# Substitutions in a minibinder against 4-hydroxybenzoyl-CoA thioesterase

The target was 4-hydroxybenzoyl-CoA thioesterase, with the sequence: MNVLWRTLLVLFRARRRLRREGPIDPNTVTRVRIRVLPTDIDLLRHLNNGRYLSLFDLGRWDLLTRAGLMAAMTKQGWYAVVAAETITFRRSLELWQRFDLETRMIGHDDRAVYLEHRALVAGEIYARAIIRARILRRTGGTVPHDELFAAVGRPDGLPDIEQWVHDWADGSALPSTKRPAPSVWE

The starting binder had the sequence: PTPKEAYERAERKFQAAYARYMGDPTPANEAELSHRFKVFVIKLFNRMDAIPDGTDPDVADDDDNLAKVDPLDVAAAEIVAQQFARQVEEARRQ

Predicted complex (target, then binder):
């Protein structure tokens, strides 16, 4: 079982909250509670490592919707793509376990925005991910960050992004899809 | 039409488009299925909005013009439709 129905419900709830309460500050730490389902586990009865990133998307949809960013981007003909992800696993989540998924925008550079996800059980971190995302036009090309913020507003109060995140982003980058990227082992 | 009536019509059109695509997977049928699923999600949201307080204001039944729909609802429908398309492709490959 995929996350389709959970995505629908998260988007519905976030949409209703946005309409009732107005947009949240983009620097808000948002929280979505998730229960590990039978379709999420591997043969060892732990949350499948790849499924963490799929479930973490739920927090991203919640944040972007409640901050008013989804509507604003849709109006402009823009969409976000994940360019890189890193995840660190500290403790395994098990079948039927509930966890809180926290999500926050942690910064940006001239090419990308950065989000952090944390899976928590009773306030303790079980997994942490950093997401590097780019905003693209449906007509093609990356939206420069100045144009992005002119259209959707610049977030206030973002924490300083840690140097290791910049280093990771630089070190993990792959060539543009407009250039060859042959597989060469050295 | 009421939110319930619009939802029930959208559900029937979606189910029909799904059956057509699964029986004849052409690009045209794929595009129709995608469109009908987006409309279905939008009408489902409208139906769910109407249930808690018993109000039943009429909603648009124009399922060919997403430009008239709140961009928030279009964005939500598009996200769910992309996940649905992946699920349909997996089902076809078995």
């Amino acid at each position: 079982m995929n996350v389709l129905w959970r995505t629908l419900l998260v988007l519905f709830r976030a949409r209703r909250r946005l309409r009732r309460e107005g947009p949240i500050d983009p620097n808000t730490v948002t929280r979505v509670r998730i229960r590990v389902l039978p379709t999420d586990i591997d043969l060892l009865r732990h949350l499948n490592n790849g499924r963490y990133l799929s479930l973490f998307d739920l927090g991203r949809w919640d944040l972007l919707t409640r901050a008013g960013l989804m509507a604003a981007m849709t109006k402009q003909g823009w969409y976000a793509v994940v360019a890189a992800e890193t995840i660190t696993f500290r403790r395994s989540l098990e079948l039927w376990q509930r966890f809180d998924l926290e999500t926050r925008m942690i910064g940006h550079d001239d090419r990308a925005v950065y989000l952090e996800h944390r899976a928590l059980v009773a306030g303790e971190i079980y997994a942490r991910a950093i997401i590097r995302a780019r905003i693209l036009r449906r007509t093609g090309g990356t939206v420069p960050h100045d144009e992005l913020f002119a259209a959707v507003g610049r977030p206030d109060g973002l924490p300083d992004i840690e140097q290791w995140v910049h280093d990771w982003a630089d070190g993990s980058a792959l060539p543009s899809t407009k250039r060859p990227a042959p597989s060469v082992w050295e | 039409p009421t939110p319930k009536e619009a939802y029930e019509r959208a559900e029937r059109k979606f189910q029909a488009a799904y059956a057509r695509y699964m029986g004849d997977p052409t690009p045209a049928n794929e595009a129709e299925l995608s469109h009908r699923f987006k409309v279905f999600v939008i009408k489902l949201f409208n139906r769910m909005d109407a249930i808690p307080d018993g109000t039943d204001p009429d909603v648009a039944d124009d399922d060919d013009n997403l430009a008239k729909v709140d961009p928030l609802d279009v964005a939500a429908a598009e996200i769910v439709a992309q996940q649905f398309a992946r699920q349909v492709e997996e089902a076809r490959r078995q």

Every structure and every change in binding described here was computed, and none was measured.

## Around the target's R15 and R19

The first candidate carried L72V, in the binder's third helix, and was predicted to boost binding. Leucine had rested against the target's R15 and L18, and the shorter valine kept both contacts, while the binder's neighbouring P71 newly reached the target's K75. A more compact hydrophobic side chain may have let this end of the helix settle more closely. This candidate became the current lead.

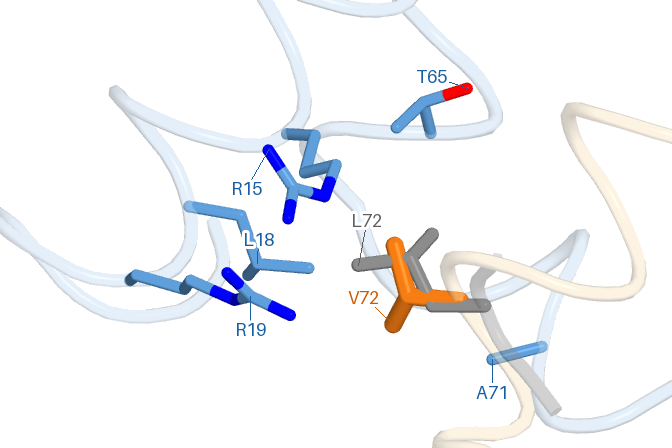
L72V, with the old side chain in gray, the new one in orange and target residues, including R15, L18 and R19, in blue. Dashes in these pictures mark polar contacts in a single prediction; the text follows the consensus of the predictions, so the two can differ.

Combining D49Q, D70N and Q83D was predicted to diminish binding greatly. In the current lead, D49 in the second helix formed salt bridges with the target's R15 and R19, the loop residue D70 also paired with R19, and Q83 in the third helix hydrogen-bonded to the target's T7. The candidate could not be placed reliably on the target, so its own contacts were unknown. Replacing carboxylates with neutral amides beside arginines was a plausible cause, but could not be separated from the change at position 83.

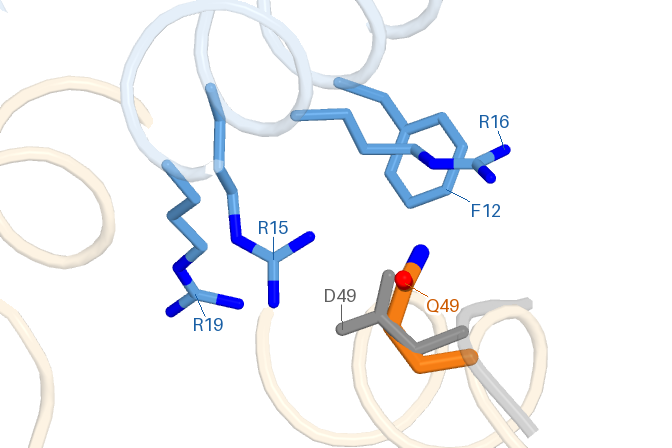
D49Q, overlaid on the earlier design's pose, with the target's F12, R15, R16 and R19.

Q15R, in the binder's first helix, left predicted binding essentially unchanged. Neither glutamine nor arginine made lasting contact with the target, and the substitution was not kept.

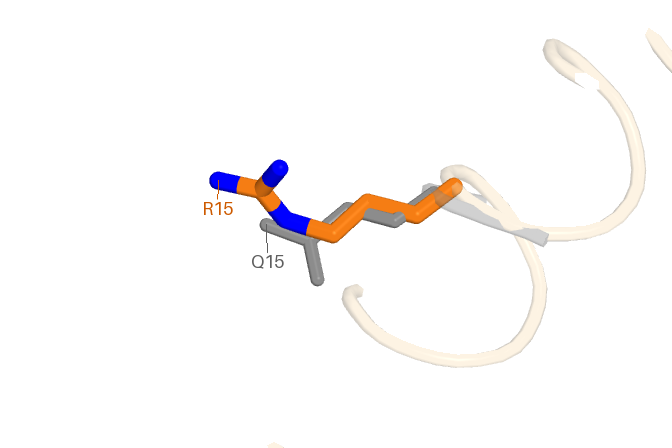
The binder's Q15R substitution, with no target residue near enough to be drawn.

## The target's helical face from L8 to R19

A candidate bearing F45M, Q83Y and E90W was predicted to diminish binding sharply. The binder's F45, in the second helix, had lain against the target's L8, L11, F12 and R15. In the third helix, Q83 had bonded to the target's T7, whereas E90 had no steady partner. No dependable bound arrangement emerged, and the loss could not be assigned to any one substitution.

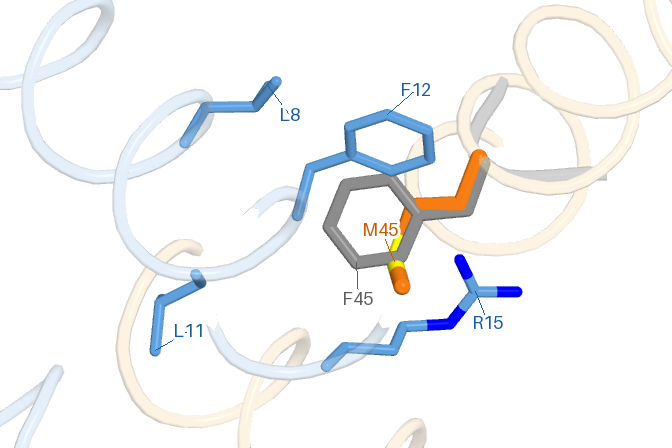
F45M, superimposed on the earlier pose, among the target's L8, L11, F12 and R15.

On its own, F45A was predicted to diminish binding severely. Alanine's methyl group could hardly fill the space that the ring had occupied between the target's leucines, F12 and the stem of R15. The absence of any convincing complex suggested that this phenylalanine was a central hydrophobic anchor.

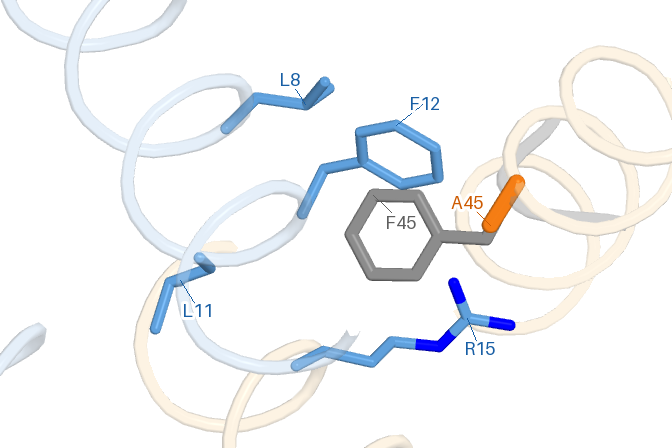
F45A, placed in the earlier pose, facing the target's L8, L11, F12 and R15.

The loop substitution D70Y was also predicted to diminish binding by a wide margin. It replaced the aspartate that had paired with the target's R19 with a bulky, uncharged ring, and the binder's position became uncertain. Loss of the charge was a likely explanation, consistent with the earlier candidate containing D70N, although the added bulk may have contributed.

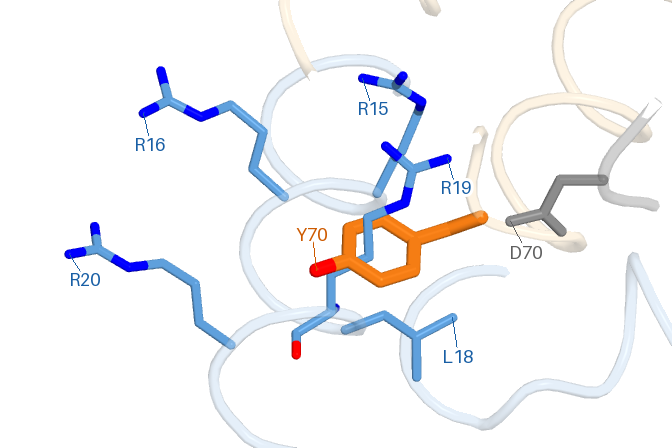
D70Y, laid over the earlier pose, near the target's R15, R16, L18, R19 and R20.

Together, F45L, D70L and I79L were predicted to diminish binding greatly. They removed the binder's aromatic ring at 45 and its charge at 70, and reshaped a third-helix side chain that had touched the target's L11, W61 and M70. No trustworthy complex was obtained. Since the first two positions had already proved sensitive, the result said little about leucine at 79.

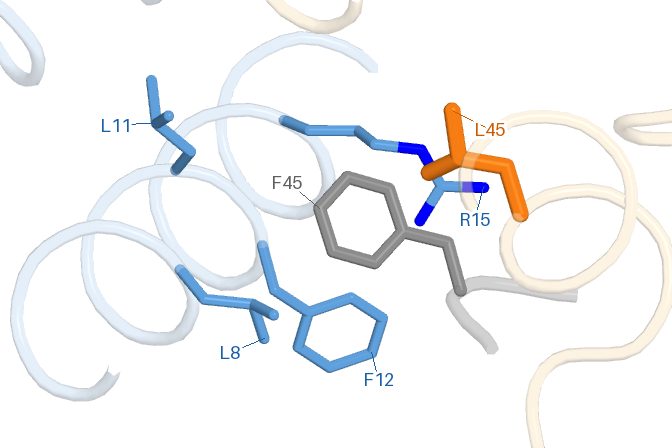
F45L, overlaid on the earlier pose, with the target's L8, L11, F12 and R15.

F45Y, introduced alone, was predicted to diminish binding steeply. Tyrosine retained the ring that had met the target's L8, L11, F12 and R15 and added only a hydroxyl, yet the candidate had no well-defined placement. Burying a polar group without a partner is costly, and the hydroxyl may also have lacked room. Taken with the other replacements at 45, this suggested a site closely matched to phenylalanine in both shape and hydrophobicity. The current lead still carried only L72V.

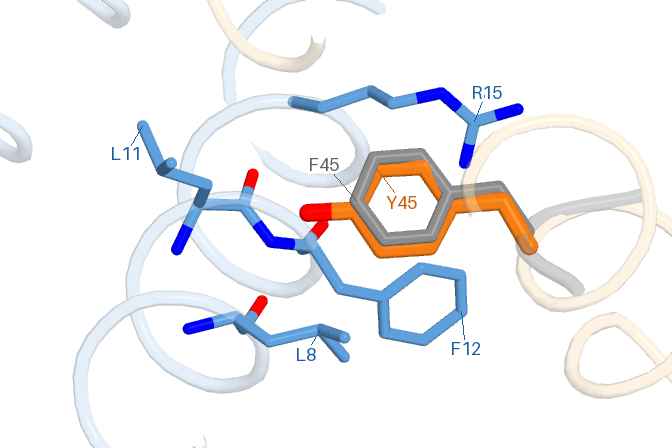
F45Y, superimposed on the earlier pose, beside the target's L8, L11, F12 and R15.

## The target's N-terminal residues and the patch around M70

The next candidate, with L44Q, A75V and Q87F, was predicted to diminish binding drastically. The binder's L44, in the second helix, had touched the target's L8. In the third helix, A75 had touched the target's M70, and Q87 had hydrogen-bonded to the backbone of the target's M1. Making a hydrophobic contact polar or removing that hydrogen bond could each have been harmful, but with simultaneous changes and no reliable structure, the cause remained open.

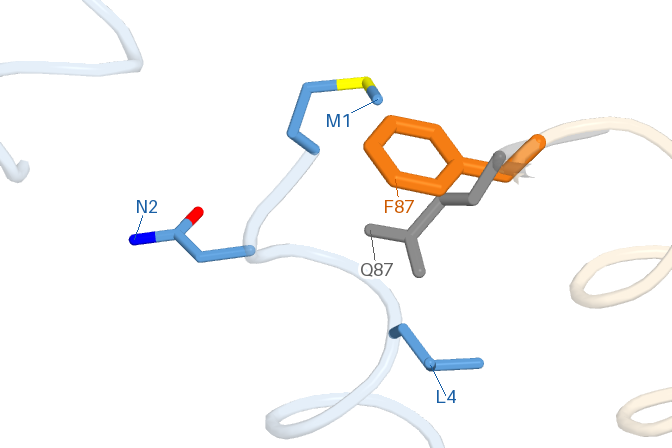
Q87F, set in the earlier pose, next to the target's M1, N2 and L4.

E32A, A76L and V80L were jointly predicted to boost binding. In the binder's third helix, A76 had reached only the target's L11, whereas leucine extended to R15, T65 and M70 as well. One turn along, V80 had touched the target's L4, and leucine instead lay against T7, L8 and L11. Position 32, in the second helix, had no steady contact before or after.

Nearby contacts shifted too. The binder's A75 gained the target's T74, while its P71, V72 and I79 lost contact with the target's K75, R15 and L11, respectively. The longer leucines probably filled the largely nonpolar space between the proteins more completely, although no substitution could be credited individually. All three were carried forward with L72V as the current lead.

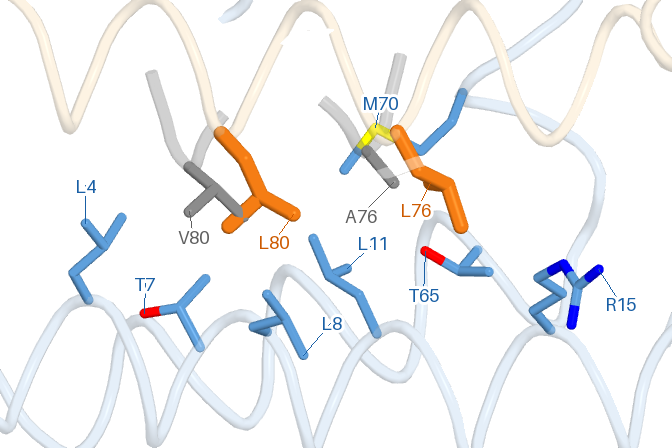
V80L and A76L with the target's L4, T7, L8, L11, R15, T65 and M70.

Adding F40M, L44I and L80F was predicted to diminish binding heavily. The binder's F40 and L44, both in the second helix, had met the target's W5 and L8, respectively, and L80 had covered the target's T7, L8 and L11. Every replacement was hydrophobic, yet no credible binding position was found. Side-chain shape therefore seemed to matter at one or more of these sites.

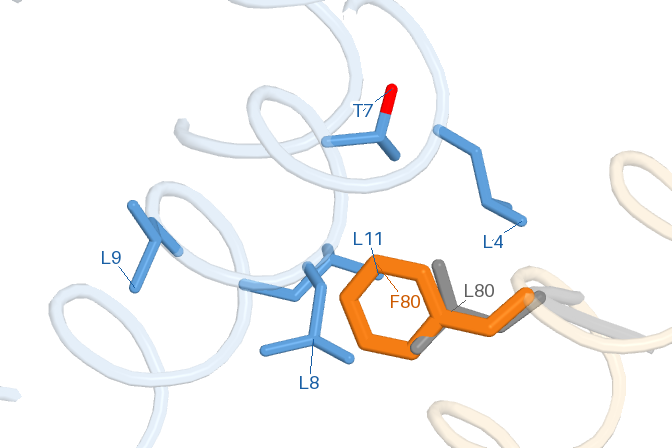
L80F, laid over the earlier pose, with the target's L4, T7, L8, L9 and L11.

Predicted binding was much the same with E11R, which was not retained. This position in the binder's first helix had no persistent target contact with either side chain, which probably explained why reversing its charge mattered so little.

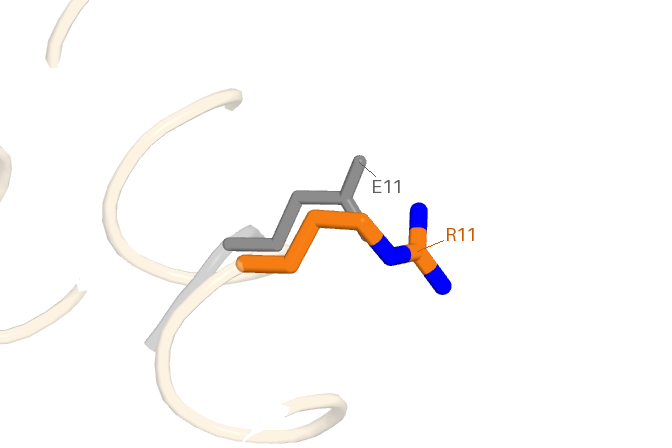
The binder's E11R substitution, with no target residue close enough to appear.

A75Y made no appreciable difference to predicted binding. Alanine had contacted the target's M70 and T74, and tyrosine kept only M70. The binder's P71 gained a contact with the target's A71 and a backbone hydrogen bond to T74, and the binder's M48 reached the target's L8. However, the binder's L76 and I79 both lost M70. The large ring was apparently accommodated by trading some contacts for others, and the current lead kept its alanine.

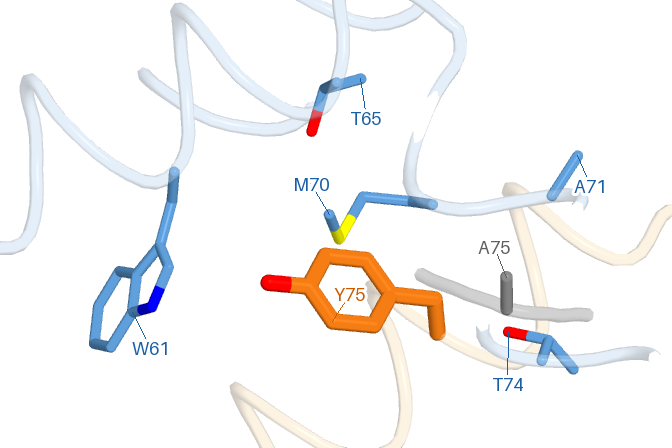
A75Y beside the target's W61, T65, M70, A71 and T74.

## Along the binder's second helix

Y7F, D49A and E78D in combination were predicted to diminish binding greatly. Neither Y7 in the binder's first helix nor E78 in its third had steadily engaged the target. D49, by contrast, had leaned on the target's F12 and formed salt bridges with R15, R16 and R19, which alanine could not do. The complex could not be modelled with confidence. D49A was the likeliest cause, in keeping with the candidate containing D49Q, but this position was never changed alone.

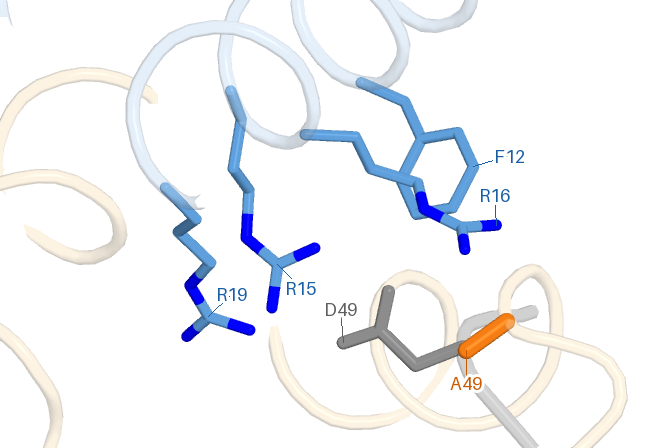
D49A, overlaid on the earlier pose, facing the target's F12, R15, R16 and R19.

The single substitution L44F was predicted to diminish binding and was not adopted. Leucine had contacted the target's L8, and phenylalanine touched both L8 and L9, so the contacts did not explain the decline. Reaching more of the target was evidently no guarantee of a better prediction.

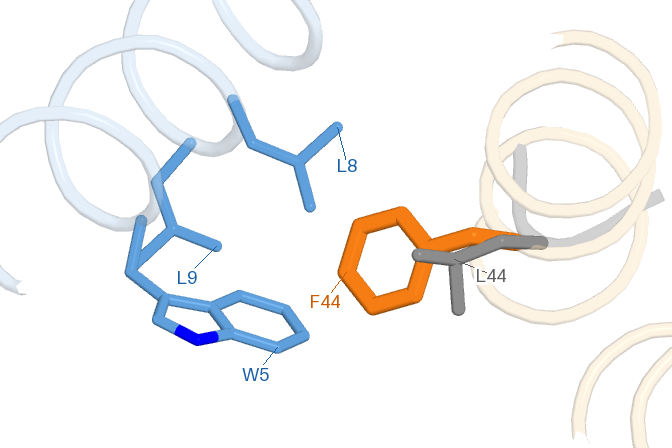
L44F with the target's W5, L8 and L9.

P52L was predicted to boost binding greatly. Proline had only grazed the target's R16, whereas leucine settled against both F12 and R16, and the binder's adjacent D53 gained a salt bridge with R16. The benefit may have come from covering the aromatic ring and the arginine's nonpolar stem while its charged tip found another partner. Leucine also suits a helix better than proline, which lacks a backbone amide hydrogen, and this may have helped to position D53. The substitution was kept.

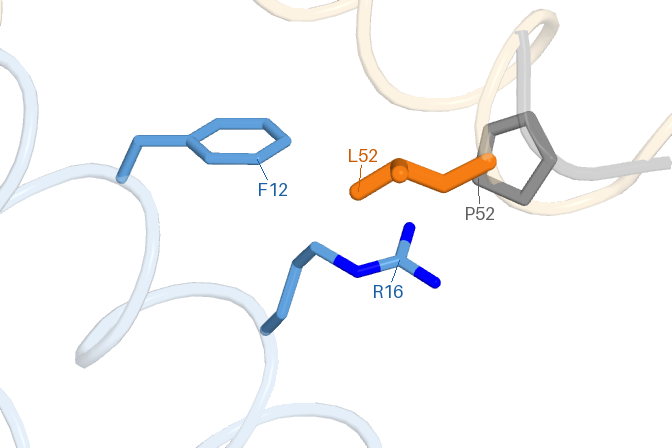
P52L with the target's F12 and R16.

## The interface as a whole

The best design combined E32A, P52L, L72V, A76L and V80L. Its interface was modelled with confidence, and together these substitutions were predicted to boost binding greatly over the starting binder.

Its sequence was: PTPKEAYERAERKFQAAYARYMGDPTPANEAALSHRFKVFVIKLFNRMDAILDGTDPDVADDDDNLAKVDPVDVALAEILAQQFARQVEEARRQ

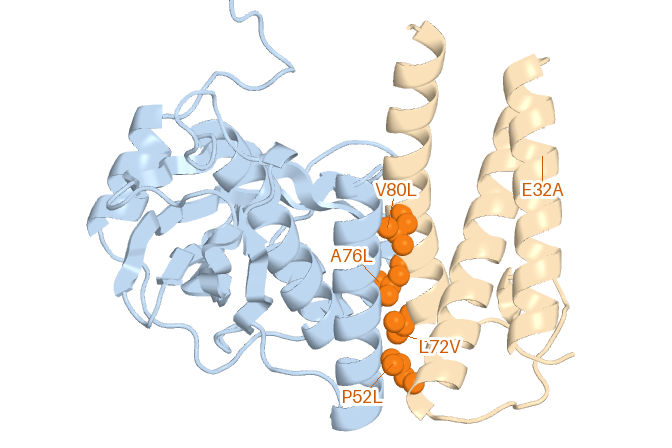
The final complex, with the target in pale blue, the binder in pale orange and side chains that differ from the start as orange spheres.

The predictions favored a binder whose second and third helices presented closely fitted hydrophobic side chains, bordered by acidic ones. Phenylalanine was preferred at binder position 45, against the target's L8, F12 and R15, as was leucine at 52, against F12 and R16. Leucine at 44 and valine at 72 suited the target's L8 and L18, respectively. Leucines at 76 and 80, favored as part of one combination, spanned the target surface from T7 and L11 to T65 and M70, beside the binder's I79 on the target's W61 and M70. Aspartates at binder positions 49, 53, 70 and 73 complemented the target's R15, R16 and R19, while the binder's Q83 and F84 met the target's T7 and L4, although of these only position 70 was varied alone.

The predictions disfavored shrinking the binder's F45 or giving it a hydroxyl, enlarging L44 to phenylalanine, and every candidate that removed the acid at 49 or 70. They offered no clear reward for tyrosine at 75, or for arginines at first-helix positions 11 and 15, away from the target.